# Nanobody variants against a teleost Kazal-like domain-containing protein

The target is a Kazal-like domain-containing protein from Teleostei.

Target sequence: LMTELFSLLFLLVIKVNLSREPLCPQMEIAACPMNFAPVCGSDGNTYANECTLCVRSRKIKMEILIAKEESC

Starting nanobody, numbered sequentially: DVQLVESGGGLVQPGGSLRLSCAYSGSTSSIFAMDWYRQAPGKERELVAGILILGPNYADSTNYADSVKGRFTISRDSAKNTVYLQMNSLKPEDTAVYYCNADSIIRGRVNEYWGQGTQVTVSS

All structures and changes in binding described here come from prediction, not measurement.

## Variant 1: L52S

Leu52, in the binder's CDR2, packs against the target's Asn45, Tyr47 and Arg56. With serine in its place, predicted binding is reduced. Ser52 hydrogen-bonds to Asn45 but reaches neither Tyr47 nor Arg56, and the binder's Tyr58 loses a hydrogen bond to target Ser71. Serine is probably too short to span this site.

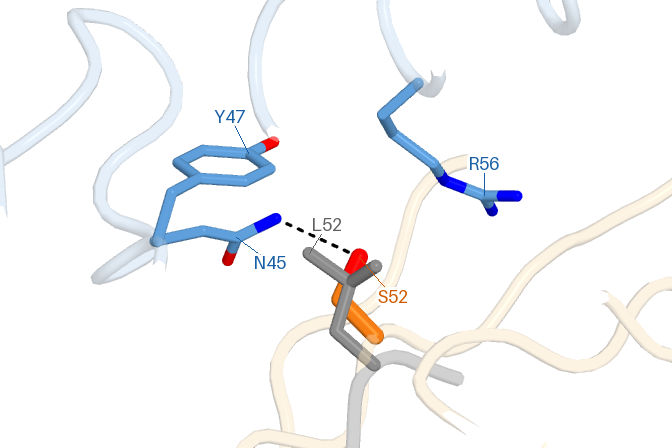
L52S beside target Asn45, Tyr47 and Arg56, with the old side chain gray, the new one orange and target residues blue. The close-ups each come from a single predicted structure, whose polar contacts are dashed; a bond that most other predictions lack is treated as absent in the text.

## Variant 2: L54D

The binder's Leu54, also in CDR2, lies against target Thr46, Tyr47 and Ala48. Aspartate here is predicted to be damaging. Asp54 only grazes Thr46, which suggests that a short, charged side chain is a poor replacement for nonpolar packing on this patch.

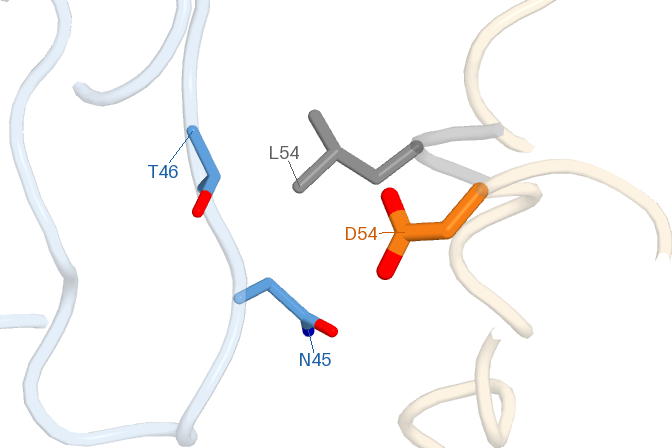
L54D near target Asn45 and Thr46, with the old binder overlaid on the new pose.

## Variant 3: E112D

Glu112 in the binder's CDR3 forms a salt bridge with target Lys59. Shortening it to aspartate reduces predicted binding. Asp112 keeps the bridge, but the binder loses those interactions that join its Asp35 to Lys59 and its Tyr58 to target Ser71. Glutamate's extra reach may let Lys59 sit more comfortably among its acidic partners.

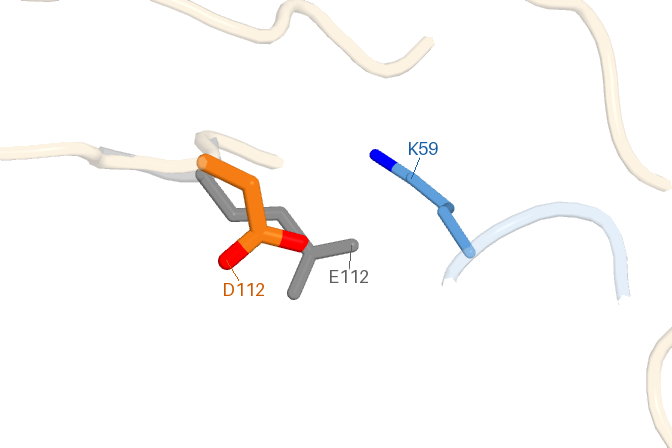
E112D with target Lys59.

## Variant 4: F32L, L52F, L54I, V110L

These substitutions exchange hydrophobic residues across the binder's CDRs. Phe32 touches target Val55, while Leu52 and Leu54 cover the target's Asn45 to Ala48, with Leu52 also reaching Arg56. Val110 packs on target Ala30, Ala31, Cys32 and Val55 and makes a backbone hydrogen bond with Ala30.

Predicted binding is greatly reduced, and no reliable complex emerges. Shape may matter as well as hydrophobicity, but no individual substitution can be blamed.

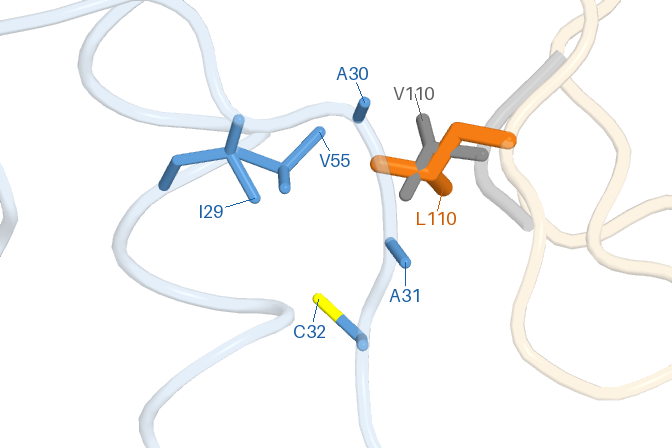
V110L with target Ile29, Ala30, Ala31, Cys32 and Val55.

## Variant 5: M34L, L52N, S104T, V110I

The binder's Met34 and Ser104 have no lasting contact with the target. Its Leu52 rests on target Asn45, Tyr47 and Arg56, and its Val110 on the Ala30 to Cys32 loop and Val55. The combination is predicted to be advantageous and becomes the best design so far.

Asn52 hydrogen-bonds to Arg56, and the binder's Asp103 gains a salt bridge to the same arginine. Ile110 keeps the backbone bond and the packing, except on Cys32. Leu34 and Thr104 make no steady contact, and the binder's Tyr58 loses its bond to target Ser71. Better polar pairing with Arg56 is a plausible cause, although no substitution is tested alone.

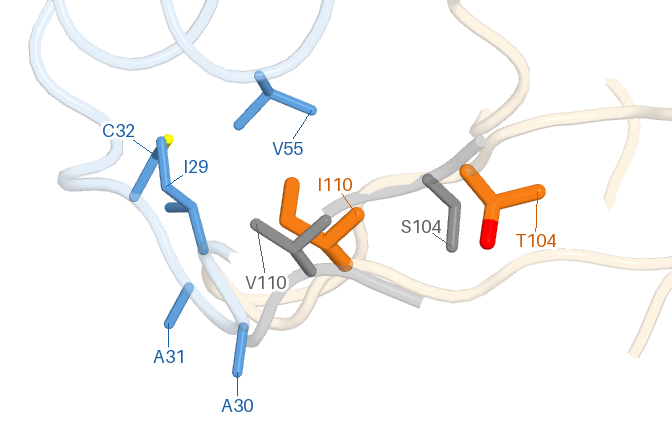
V110I and S104T with target Ile29, Ala30, Ala31, Cys32 and Val55.

## Variant 6: R109G

Arg109 in the binder's CDR3 only brushes target Ala30 and Ala31. Predicted binding is reduced when it becomes glycine. Gly109 has the same marginal contacts and neighboring Ile110 gains packing on target Cys32, but the bridge from binder Asp103 to target Arg56 disappears. Glycine may loosen the loop that positions Asp103.

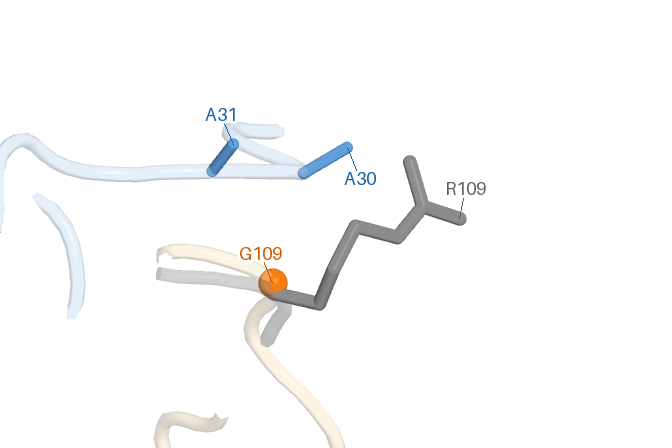
R109G near target Ala30 and Ala31.

## Variant 7: T28I

The binder's Thr28 makes no steady contact with the target. Isoleucine improves predicted binding, and this variant is carried forward as the best design so far. Ile28 does not engage the target either, so the contacts leave the gain unexplained.

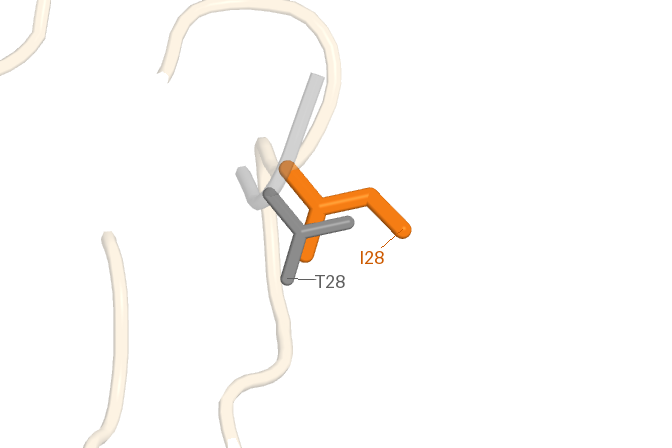
T28I, with no target residue near enough to draw.

## Variant 8: L34M, N52L, N57G, I110V

This variant restores the starting residues at binder positions 34, 52 and 110 and replaces Asn57 with glycine. Leu34 and Asn57 lack steady target contacts. Asn52 touches target Asn45 and bonds to Arg56, and Ile110 packs on target Ala30, Ala31 and Val55.

The set is predicted to be very damaging. Leu52 and Val110 recover their original packing, but Arg56 loses its hydrogen bond from position 52 and its bridge from binder Asp103. Binder Ile105 also leaves target Met34. The result fits a role for polar contacts at Arg56, though Gly57 may contribute.

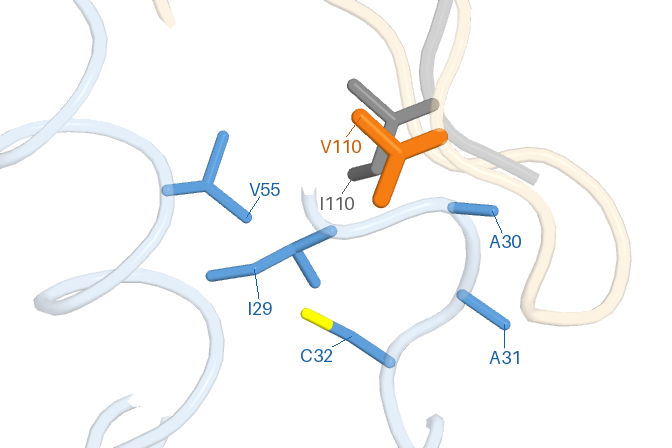
I110V with target Ile29, Ala30, Ala31, Cys32 and Val55.

## Variant 9: N52H, D103Y, R109Y, I110L

The binder's Asn52 bonds to target Arg56, and its Asp103 bridges both Arg56 and Lys59. Its Arg109 skims the target's Ala30 loop, where Ile110 packs. Predicted binding is sharply reduced.

His52 now touches target Tyr47, Tyr103 lies on Val55 and Lys59, Tyr109 packs on Ala31, and Leu110 extends to Ile29. However, Asp103's bridges, Asn52's bond and the bridge from binder Asp35 to Lys59 are gone. The added packing apparently cannot replace these polar interactions.

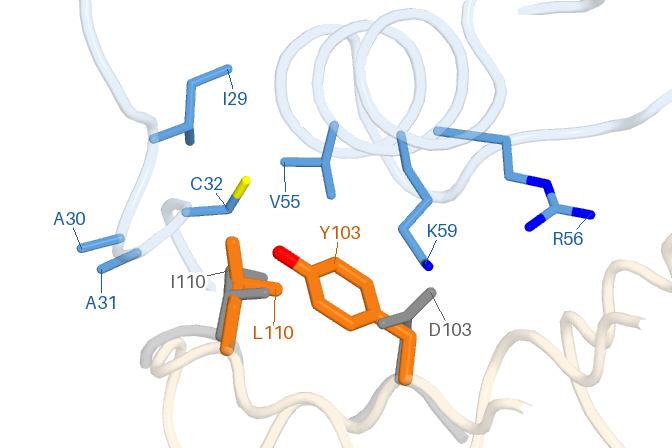
I110L and D103Y with target Ile29 to Cys32, Val55, Arg56 and Lys59.

## Variant 10: N52V, Y58S, G108S, I110S

In the binder, Asn52 bonds to target Arg56, and Tyr58 lightly touches target Phe36, Thr46 and Ser71. Gly108 and Ile110 make backbone hydrogen bonds with target Cys32 and Ala30, respectively. Together the substitutions are predicted to be severely damaging.

The binder shifts position. Val52 packs on target Asn45 and Tyr47, none of the new serines holds a contact, and binder Glu112 loses target Lys59. Losing the backbone pairing of CDR3 probably contributes.

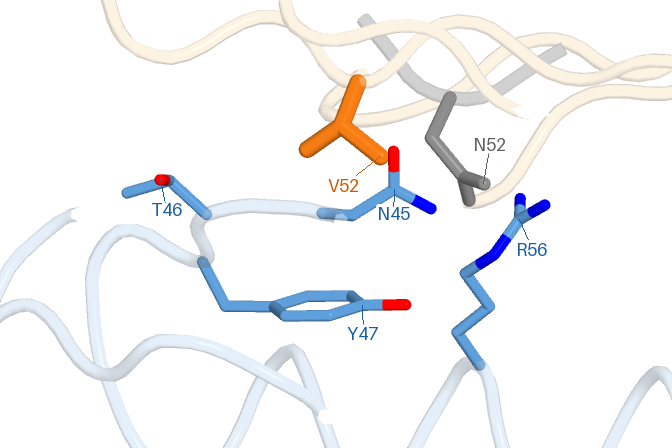
N52V with target Asn45, Thr46, Tyr47 and Arg56.

## Variant 11: F32L, G50E, R107G, E112T

The binder's Phe32 packs on target Val55, and its Glu112 pairs with Lys59. Its Gly50 and Arg107 sit at the edge of contact with target Arg56 and Met34, respectively. Predicted binding is greatly reduced, with no dependable pose. Threonine cannot form Glu112's salt bridge, and glutamate may crowd position 50, but the effects cannot be separated.

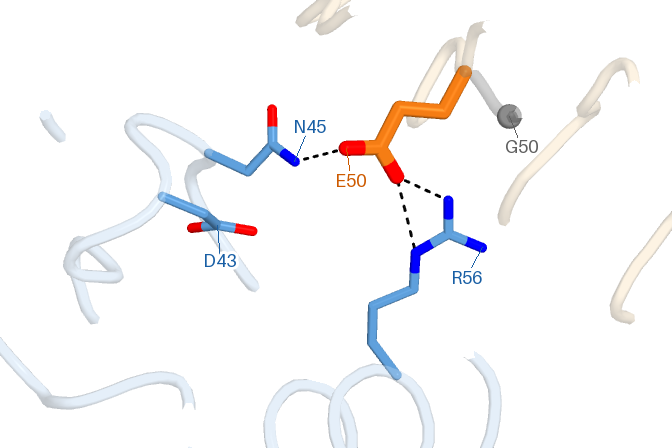
G50E near target Asp43, Asn45 and Arg56.

## Variant 12: D103Y

Here the binder's Asp103, which bridges target Arg56 and Lys59, is the only residue changed. Tyrosine is predicted to be highly damaging, and the complex can no longer be modelled with confidence. A bulky, neutral ring probably suits these positive charges poorly. This substitution could by itself account for much of the loss in variant 9.

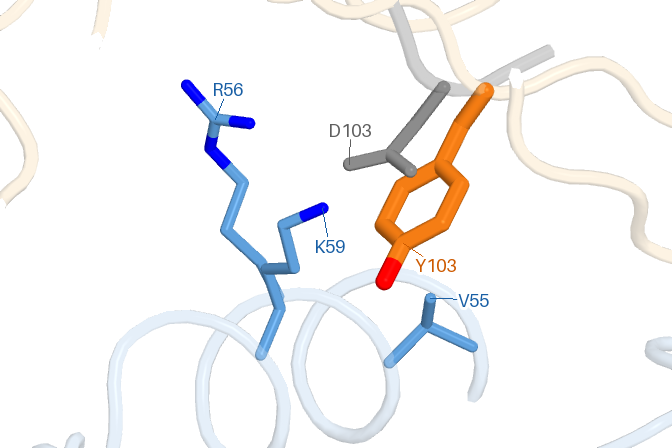
D103Y with target Val55, Arg56 and Lys59.

## Variant 13: F32I, I51P, L54D, Y58F

Binder Phe32 rests on target Val55, and Leu54 on target Thr46 and Ala48. Binder Ile51 is marginally in contact with target Arg56, as is Tyr58 with Phe36, Thr46 and Ser71. Predicted binding is strongly reduced.

Ile32 and Phe58 have no steady contacts, Asp54 only grazes Thr46, and Pro51 stays marginal. The binder's Gly50 gains a backbone bond to Arg56, but its Asn52 loses the bond to that residue. L54D, already unfavorable in variant 2, probably contributes, and proline may distort CDR2.

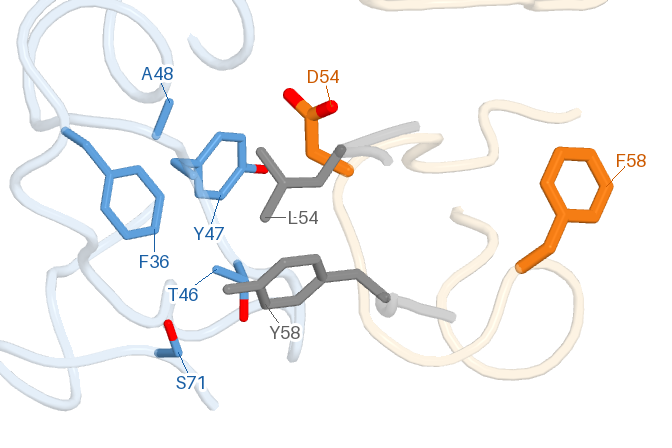
L54D and Y58F with target Phe36, Thr46, Tyr47, Ala48 and Ser71.

## Variant 14: G50V, L54I, N101I, R109Y

The binder's Asn101 hydrogen-bonds to target Lys59, and its Leu54 packs on Thr46 and Ala48. Its Gly50 and Arg109 lightly touch target Arg56 and the Ala30 loop, respectively. This combination is predicted to be very damaging and yields no trustworthy pose. Isoleucine's side chain cannot hydrogen-bond to Lys59, which is one possible cause among several.

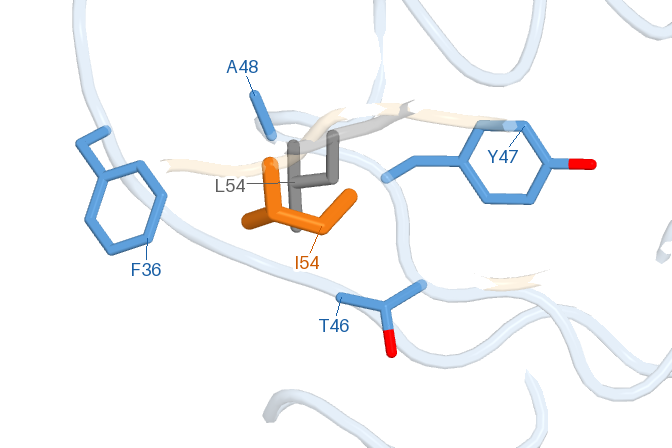
L54I with target Phe36, Thr46, Tyr47 and Ala48.

## Variant 15: D103E

This substitution lengthens binder Asp103, the partner of target Arg56 and Lys59, while keeping its charge. Predicted binding is essentially unchanged, and aspartate is retained.

Glu103 bridges Arg56 but only packs against Lys59. Binder Asp35 also loses its bridge to Lys59, while binder Tyr37 gains a bond to that residue's backbone. Set against D103Y, this suggests that negative charge near Arg56 matters more than exact length.

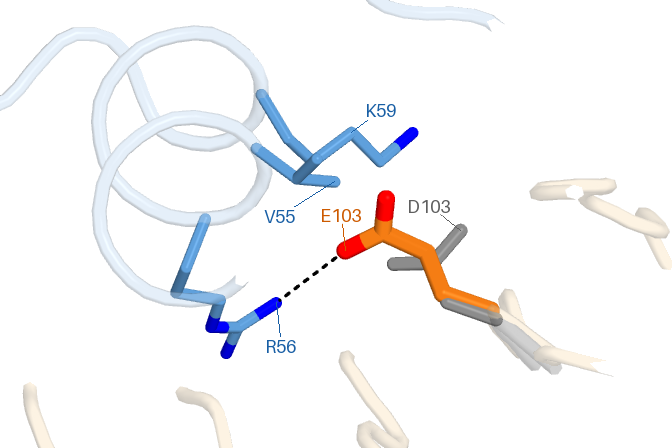
D103E with target Val55, Arg56 and Lys59.

## Variant 16: I51L, N52M, I105L, R107Y

Binder Ile51 brushes target Arg56, to which Asn52 bonds. Binder Ile105 packs on target Met34, which Arg107 only skims. Predicted binding is greatly reduced.

Leu51 loses contact, Met52 packs on target Tyr47, Leu105 adds target Cys32, and Tyr107 remains peripheral. Arg56 loses its polar links to binder positions 52 and 103, and binder Phe32 leaves target Val55. Weaker engagement of this target helix is a likely reason.

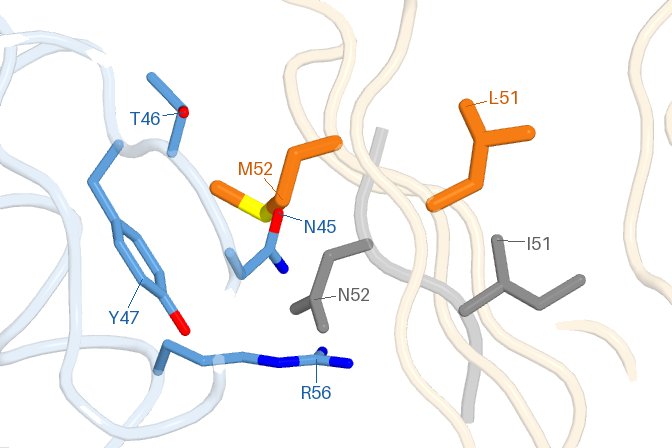
N52M and I51L with target Asn45, Thr46, Tyr47 and Arg56.

## Variant 17: I106L

Ile106 in the binder's CDR3 has no steady target contact. Leucine is predicted to be tolerated, with no clear gain, so it is not adopted. Leu106 likewise stays off the target, although binder Ile110 gains packing on target Cys32. A conservative change at a noncontacting position probably disturbs little.

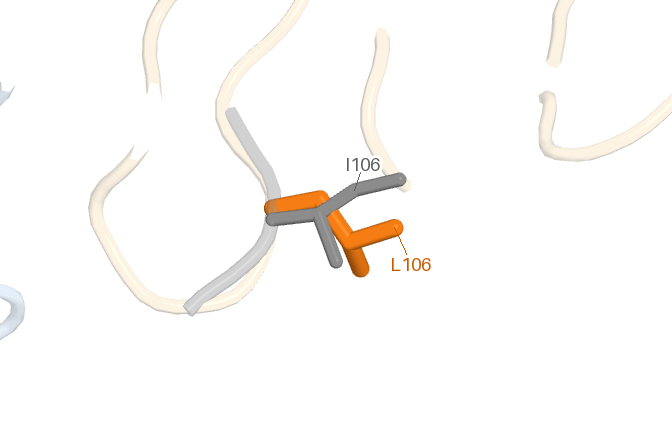
I106L, with no target residue within drawing range.

## The final design and what the target favors

Variant 7 is the best design overall, carrying T28I, M34L, L52N, S104T and V110I. Its predicted binding is greatly improved over the start, and its modelled interface is moderately confident.

Final sequence: DVQLVESGGGLVQPGGSLRLSCAYSGSISSIFALDWYRQAPGKERELVAGINILGPNYADSTNYADSVKGRFTISRDSAKNTVYLQMNSLKPEDTAVYYCNADTIIRGRINEYWGQGTQVTVSS

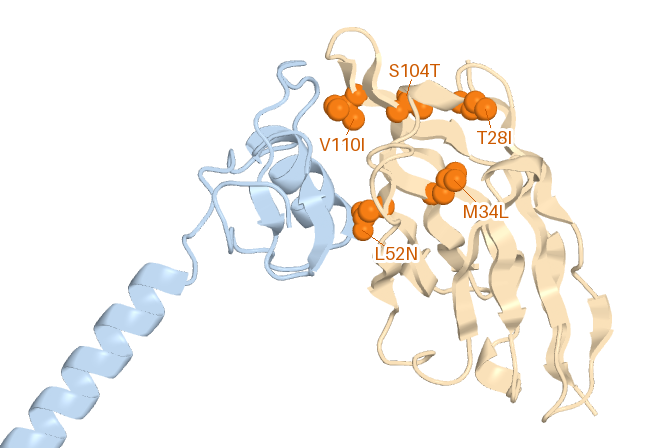
The final complex, with the target pale blue, the binder pale orange and side chains that differ from the start as orange spheres.

The predictions favor acidic and polar side chains around the target's helical Arg56 and Lys59. In the binder, Asp35 and Asp103 bridge both, Asn52 bonds to Arg56, and Asn101 and Glu112 engage Lys59. Position 103 accepts either acid, whereas glutamate is preferred at 112. Support for Asn52 comes only from combined substitutions.

Nonpolar packing surrounds this center. Binder Leu54 covers target Thr46 and Ala48, Phe32 and Ile110 meet Val55, Leu47 meets Ile60, and Ile105 meets Met34. The backbones of binder Gly108 and Ile110 pair with target Cys32 and Ala30. Isoleucine is also favored at binder position 28, for reasons the contacts do not reveal.

The predictions argue against serine at binder position 52, aspartate at 54, glycine at 109 and especially tyrosine at 103. More broadly, they disfavor trading polar contacts with the target's Arg56 and Lys59 for extra hydrophobic packing.